A leucine, set just ahead of a proline in one helix, lay at the heart of the site on the target, a LysR-family helix-turn-helix regulatory protein from an unclassified Paenibacillus. The binder was a nanobody, numbered sequentially along its chain. All structures and effects on binding were predicted from computer-built interfaces, not measured.

Target: MDKDQLDAFLSVCNVRNFTRAAEYLHISQSAVTARITSLEQSIGKPLFQRDNRNVILTKAVIQFLPYTGNRLFC

Starting nanobody: EVQLVESGGGLVQTGGSLRLSCTASGSGLTFILDGWYRQVPGTQYELVAGIFSDGRTDYEDSVKGRFTISRDNAKNTLYLQMNSLKPEDTGMYYCAGLFSREGRVSWGQGTQVTVSS

Predicted starting complex, target first:
Amino acid sequence: MDKDQLDAFLSVCNVRNFTRAAEYLHISQSAVTARITSLEQSIGKPLFQRDNRNVILTKAVIQFLPYTGNRLFC
Amino acid sequence: EVQLVESGGGLVQTGGSLRLSCTASGSGLTFILDGWYRQVPGTQYELVAGIFSDGRTDYEDSVKGRFTISRDNAKNTLYLQMNSLKPEDTGMYYCAGLFSREGRVSWGQGTQVTVSS
């Protein structure tokens, strides 16, 4: 997992909105989606679902959380 | 920056109970998700239990029915009630969370739980 994927992941987790995450990161929404999709493919699980235009964090997000910090996870 | 401090670990006999606490410090905190993770030395971390801001919870299969995760949002404190403890529950327990306005995962320093046979 590279830094761009991690930044996209955390930004979407925080704002629960791909467009706003893209604005915060100063990249296109399609770039955010591509980074998230690539990350989901590498772990084999979806991290986000859409429900009535809402972005919902899946339970895989809680399982993936340990792999986002410098302390523990290479 | 959010700081997490765990407490409540210790030595307990098989069948005993412990309650872990994790207090988040900082002003204006709104959690998005919180969880308890454990590590036996030489292994990877495993999720023990997690809770989302919408109230959803998730538990590792081996702890279902024995452990209960809860959160006091007014105190920004996460709890793990551990009942019917077994020696295989022994390990270092960490809390971790994602909070609004932080943009990163916050981790505690860990609290040791040791279950003697």

That leucine, the target's Leu65, shared a nonpolar surface with Ile62 and Pro66. Each variant was built on the current lead, initially the starting nanobody, and compared with it.

## Variant 1: D58E and V105S

The binder's Asp58 (CDR2) rested against target Lys59, and its Val105 (CDR3) against Leu65. With D58E and V105S in place, predicted binding was about the same, and the lead stayed. Glu58 kept the lysine contact, while Ser105 hydrogen-bonded to the target's Leu65, Thr68 and Gly69. Losses elsewhere may have offset these bonds.

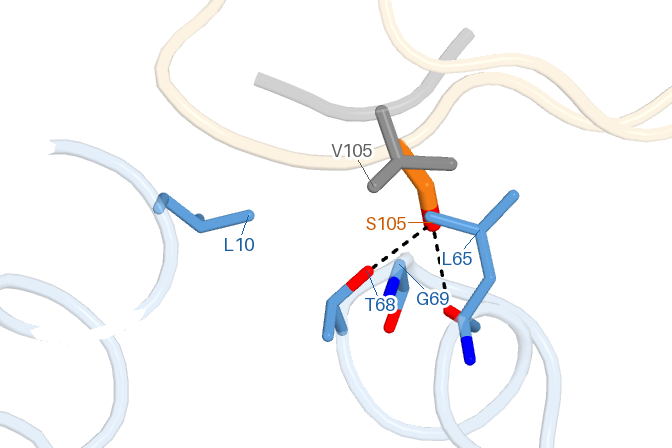
V105S beside target Leu65, Thr68 and Gly69, with the old side chain gray, the new one orange and target residues blue. These views use one predicted model apiece and draw its polar contacts as dashes; the discussion ignores those that don't recur across predictions.

## Variant 2: L33N and G97K

The binder's Leu33 (CDR1) packed against target Ile62 and Leu65, and its Gly97 (CDR3) grazed Leu65. L33N with G97K gave a worse predicted binder and was dropped. No reliable pose emerged, but both mutations plausibly put polar groups against a nonpolar surface.

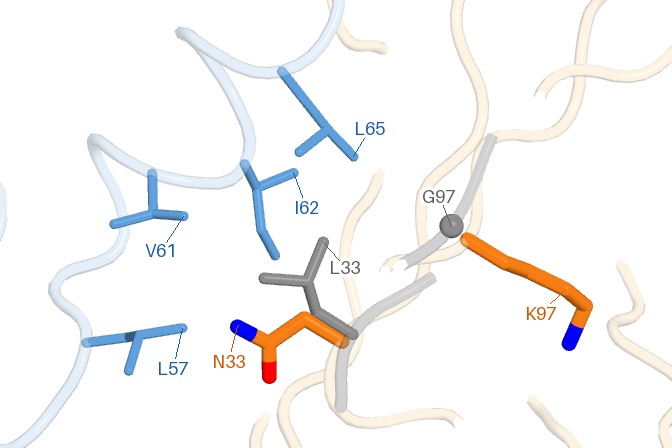
L33N and G97K laid onto the earlier pose, near target Val61, Ile62 and Leu65.

## Variant 3: I32L and F52Y

The binder's Ile32 (CDR1) touched target Asn14, while its Phe52 (CDR2) spanned Leu57, Thr58, Lys59 and Ile62. Once I32L and F52Y were introduced, the modelled interaction weakened. The pose was uncertain, leaving the cost of these conservative mutations unexplained.

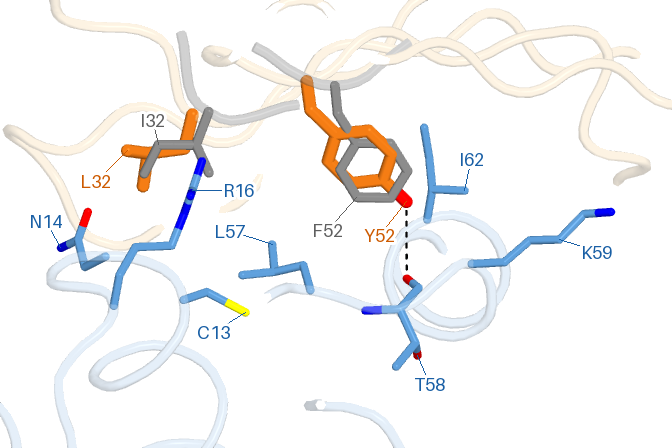
I32L and F52Y near target Asn14, Leu57, Lys59 and Ile62.

## Variant 4: G50R and S53N

In CDR2, Gly50 lay just within reach of target Ile62, and Ser53 of Arg16. Introducing G50R and S53N brought a steep decline in predicted binding. No dependable pose was found, though arginine may have needed room that only a small residue left free.

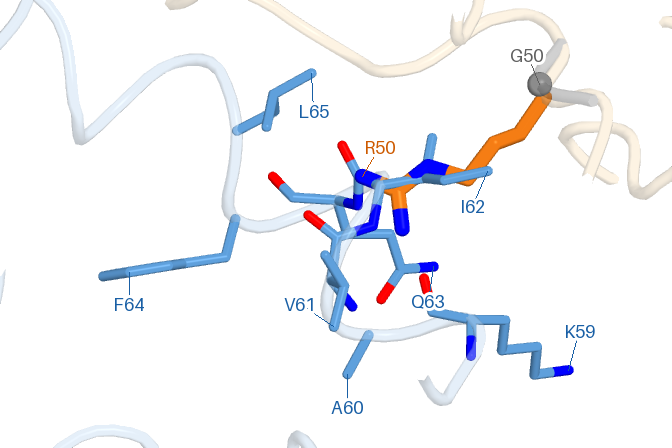
G50R laid onto the earlier pose, near target Lys59, Ile62 and Gln63.

## Variant 5: R56I and G97V

The binder's Arg56 (CDR2) hydrogen-bonded to the backbone of target Leu57, and its Gly97 skimmed Leu65. The model suggested that R56I with G97V hindered recognition. The pose was unresolved, but an isoleucine side chain could not supply that bond. Valine, like lysine earlier, may also have crowded position 97.

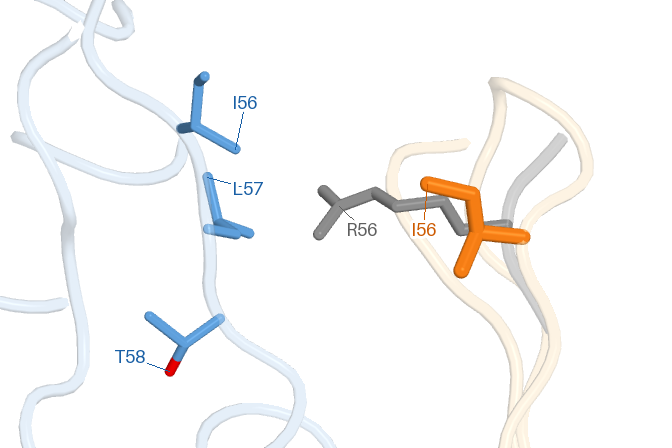
R56I beside target Ile56, Leu57 and Thr58.

## Variant 6: G50Y and R104Y

The binder's Gly50 hardly reached target Ile62, and its Arg104 (CDR3) only brushed Leu10. With G50Y and R104Y in place, predicted binding was far weaker. No convincing pose formed. Another large residue at position 50 again suggested crowding, although R104Y could have contributed.

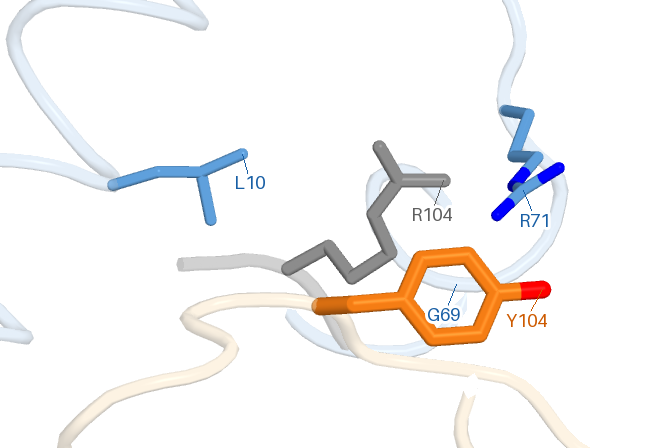
R104Y near target Leu10, Gly69 and Arg71.

## Variant 7: F52S and L98F

The binder's Phe52 covered the target from Leu57 to Lys59, along with Ile62, and its Leu98 (CDR3) met Cys13. F52S with L98F made a much worse predicted binder. The pose could not be trusted, but serine probably left too little nonpolar surface against Ile62.

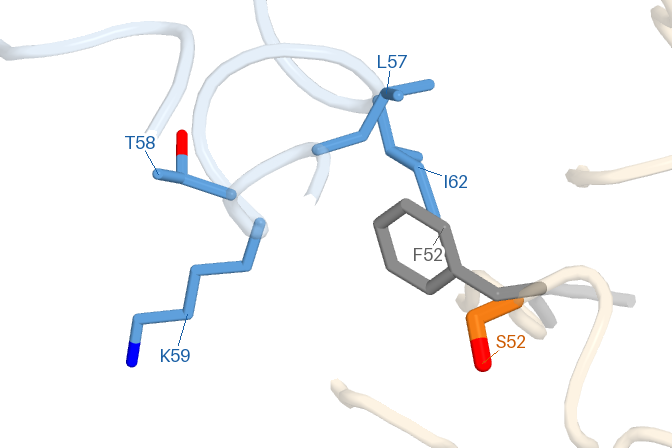
F52S laid onto the earlier pose, near target Leu57, Thr58, Lys59 and Ile62.

## Variant 8: A96L and L98F

In CDR3, Ala96 made slight contact with target Leu65, and Leu98 leaned on Cys13. Once A96L and L98F were introduced, the modelled interaction persisted essentially unaltered, so the lead was kept. Leu96 packed against the target's Leu65 and Pro66, and Phe98 against Leu10, Cys13 and Asn14, while framework contacts with Tyr67 and Leu72 disappeared. This tolerance of Phe98 made F52S the likelier cause of the preceding decline.

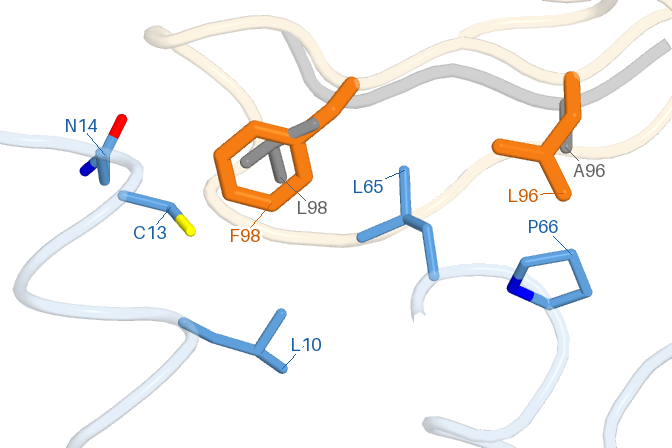
A96L and L98F against target Leu10, Cys13, Leu65 and Pro66.

## Variant 9: D34M and V105P

The binder's Asp34 (CDR1) scarcely touched target Ile62, and its Val105 sat against Leu65. Introducing D34M and V105P improved predicted binding, and this variant became the current lead. Pro105 reached the target's Leu10 as well as Leu65, whereas Met34 made no lasting contact. Proline may have stiffened the loop, or removing a charge near nonpolar surface may have helped.

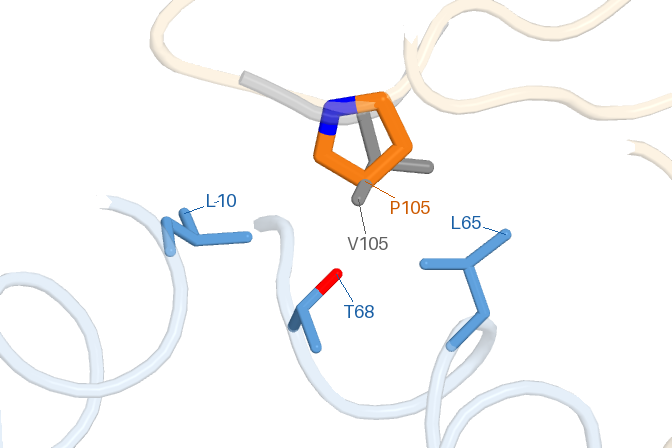
V105P beside target Leu10, Leu65 and Thr68.

## Variant 10: L33V and P105N

The lead's Leu33 touched target Val61, Ile62 and Leu65, and its Pro105 met Leu10 and Leu65. The model suggested that L33V with P105N did not appreciably affect recognition, and neither was retained. Val33 kept only Leu65, while Asn105 hydrogen-bonded to the target's Thr68 and the Leu65 backbone. Polar bonds may have compensated for reduced packing.

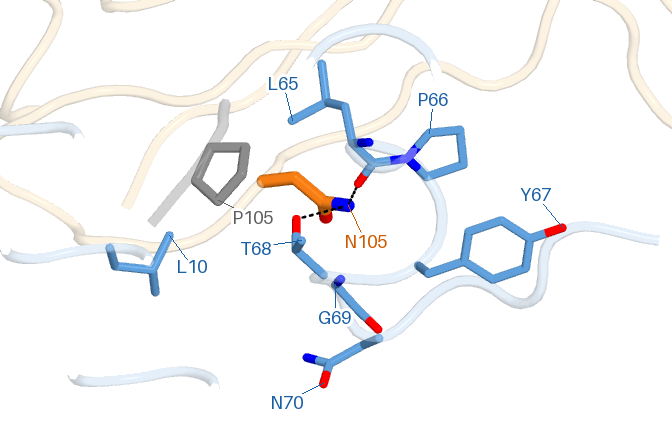
P105N among target Leu65, Thr68 and Gly69.

## Variant 11: G50Y and P105I

The binder's Gly50 had been marginally in touch with target Ile62, and its Pro105 lay against Leu10 and Leu65. With G50Y and P105I in place, predicted binding was far weaker. There was no credible pose. Since the similar valine had been accommodated at position 105, suspicion fell on the recurring tyrosine.

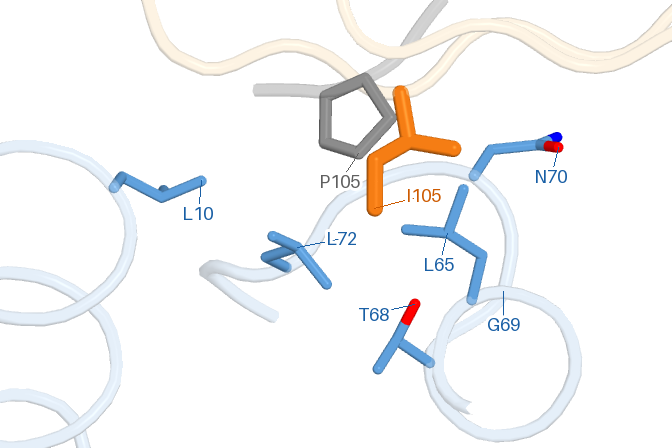
P105I near target Leu10, Leu65 and Thr68.

## Variant 12: I32M and R56I

The binder's Ile32 rested on target Asn14, and its Arg56 bonded to the Leu57 backbone. I32M with R56I yielded a much worse predicted binder. Met32 touched both Cys13 and Asn14, but Ile56 made no stable contact, and the backbone bond from binder Glu102 to Asn14 vanished. Both R56I variants had declined, suggesting that the arginine's bond mattered.

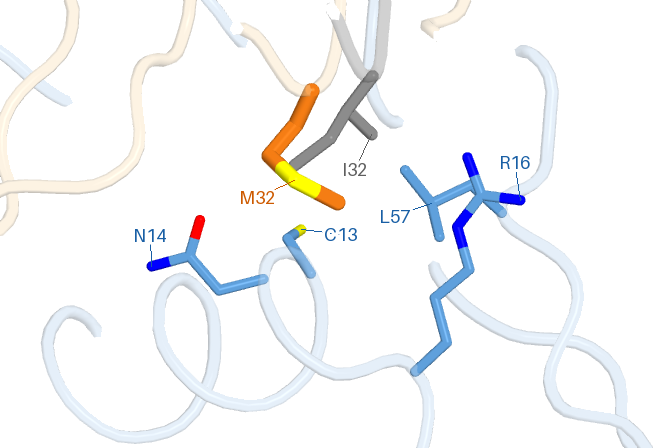
I32M near target Cys13, Asn14 and Arg16.

## Variant 13: F52L and S53D

The binder's Phe52 lay across target Leu57, Thr58, Lys59 and Ile62, while its Ser53 had no consistent partner. Once F52L and S53D were introduced, the modelled interaction strengthened, and both entered the current lead. Leu52 retained only Ile62, but Asp53 formed a salt bridge with target Arg16. The binder's Gln44 and Arg101 also gained hydrogen bonds to Tyr67 and Asn14, respectively. Charge pairing was a plausible cause, although neither mutation was tested alone.

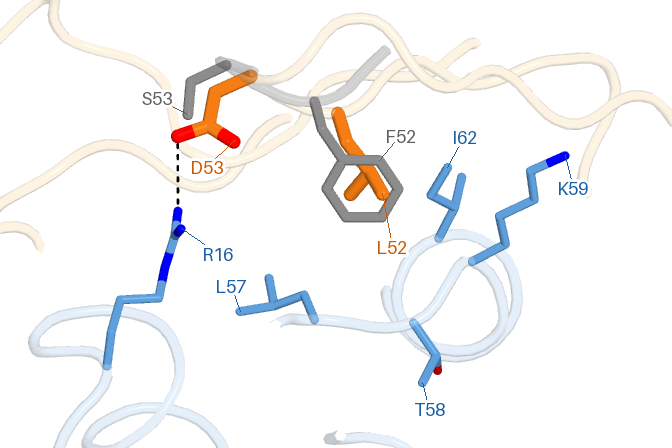
F52L and S53D near target Arg16, Lys59 and Ile62.

## Variant 14: L33E and D58L

The lead's Leu33 contacted target Val61 and Leu65, and its Asp58 adjoined Lys59. Introducing L33E and D58L caused a sharp decline in predicted binding. No reliable pose remained. Placing a charge by nonpolar residues and removing one beside a lysine could each have been costly.

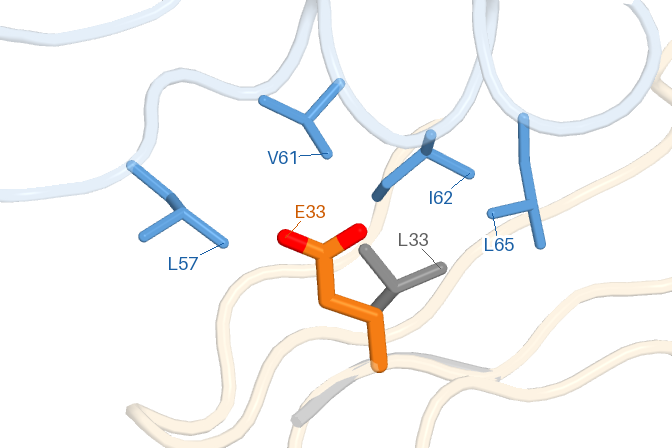
L33E laid onto the earlier pose, near target Val61, Ile62 and Leu65.

## Variant 15: L98I and E102Q

In CDR3, Leu98 packed against target Leu10 and Cys13, and the backbone of Glu102 bonded to Asn14. The model suggested that L98I with E102Q enhanced recognition, making this the current lead. Ile98 met the target's Phe9, Leu10 and Leu65, while Gln102 had no persistent contact. Binder Ile32 gained Cys13, and the Gly108 backbone bonded to target Arg71. Isoleucine's branching may have fitted better between the helices, though the lost charge could also have mattered.

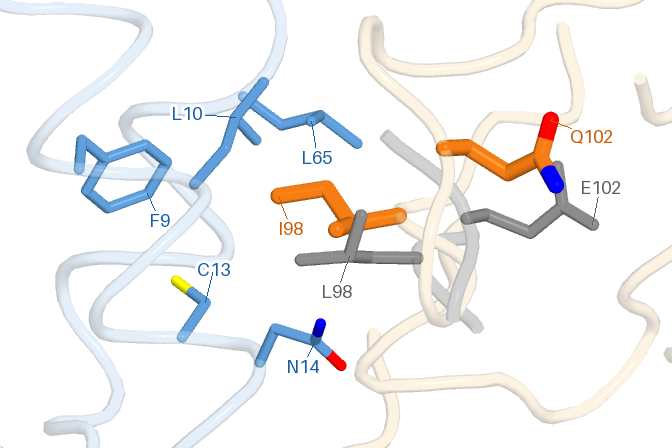
L98I and E102Q near target Phe9, Leu10, Asn14 and Leu65.

## Variant 16: L33Y and P105S

The lead's Leu33 touched target Val61, and its Pro105 rested on Leu65 and Thr68. With L33Y and P105S in place, predicted binding was far weaker. Tyr33 reached Ile62 and Leu65, and Ser105 bonded to Thr68 and the Gly69 backbone, but binder Tyr45 and Tyr94 lost their contacts with Pro66 and Arg71, respectively. Serine had been tolerated earlier, so the bulky tyrosine perhaps displaced the framework.

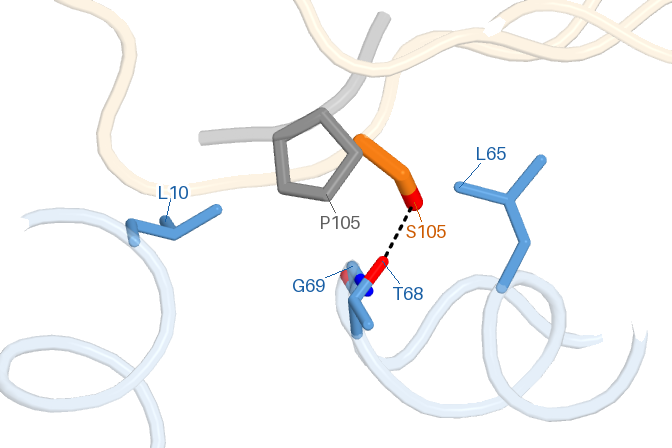
P105S beside target Leu65, Thr68 and Gly69.

## Variant 17: L33P and L52Q

The binder's Leu33 sat against target Val61, and its Leu52 against Ile62. L33P with L52Q produced a much worse predicted binder. Pro33 only grazed the target's helix. Gln52 kept Ile62 and bonded to the Thr58 backbone, but binder Thr57 lost its backbone bond to Lys59. Proline may have distorted CDR1, and glutamine may have suited Ile62 poorly.

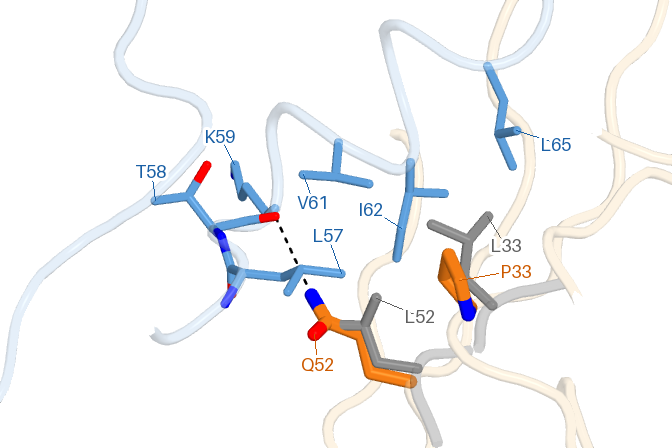
L33P and L52Q near target Thr58, Val61, Ile62 and Leu65.

## What the target favored

The best design was variant 15, carrying D34M, F52L, S53D, L98I, E102Q and V105P. It was predicted to bind far better than the start, with moderate confidence in its interface.

Final nanobody: EVQLVESGGGLVQTGGSLRLSCTASGSGLTFILMGWYRQVPGTQYELVAGILDDGRTDYEDSVKGRFTISRDNAKNTLYLQMNSLKPEDTGMYYCAGIFSRQGRPSWGQGTQVTVSS

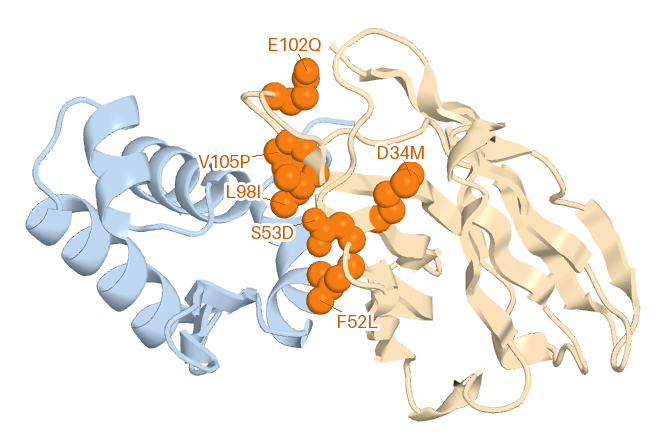
The final complex, with the target pale blue, the binder pale orange and side chains changed from the start as orange spheres.

The predictions favored nonpolar cover for the target's helices. The binder's framework residues Tyr37, Tyr45, Leu47 and Trp107, never varied, lay over the surface around Ile62 and Pro66. Moderately sized aliphatic residues suited binder positions 33 and 52, and isoleucine at 98 reached target Phe9, Leu10 and Leu65. Proline served at 105, where small hydrogen-bonding residues could also be tolerated. On the polar rim, the predictions favored the binder's Asp53 facing Arg16, its Arg56 bonding to the Leu57 backbone, and an acidic residue at 58 beside Lys59.

They argued against enlarging the binder's Gly50 or Gly97, placing polar residues, tyrosine or proline at 33, making 52 polar, or giving up Arg56. Because every mutation came with a partner, these preferences remained inferences.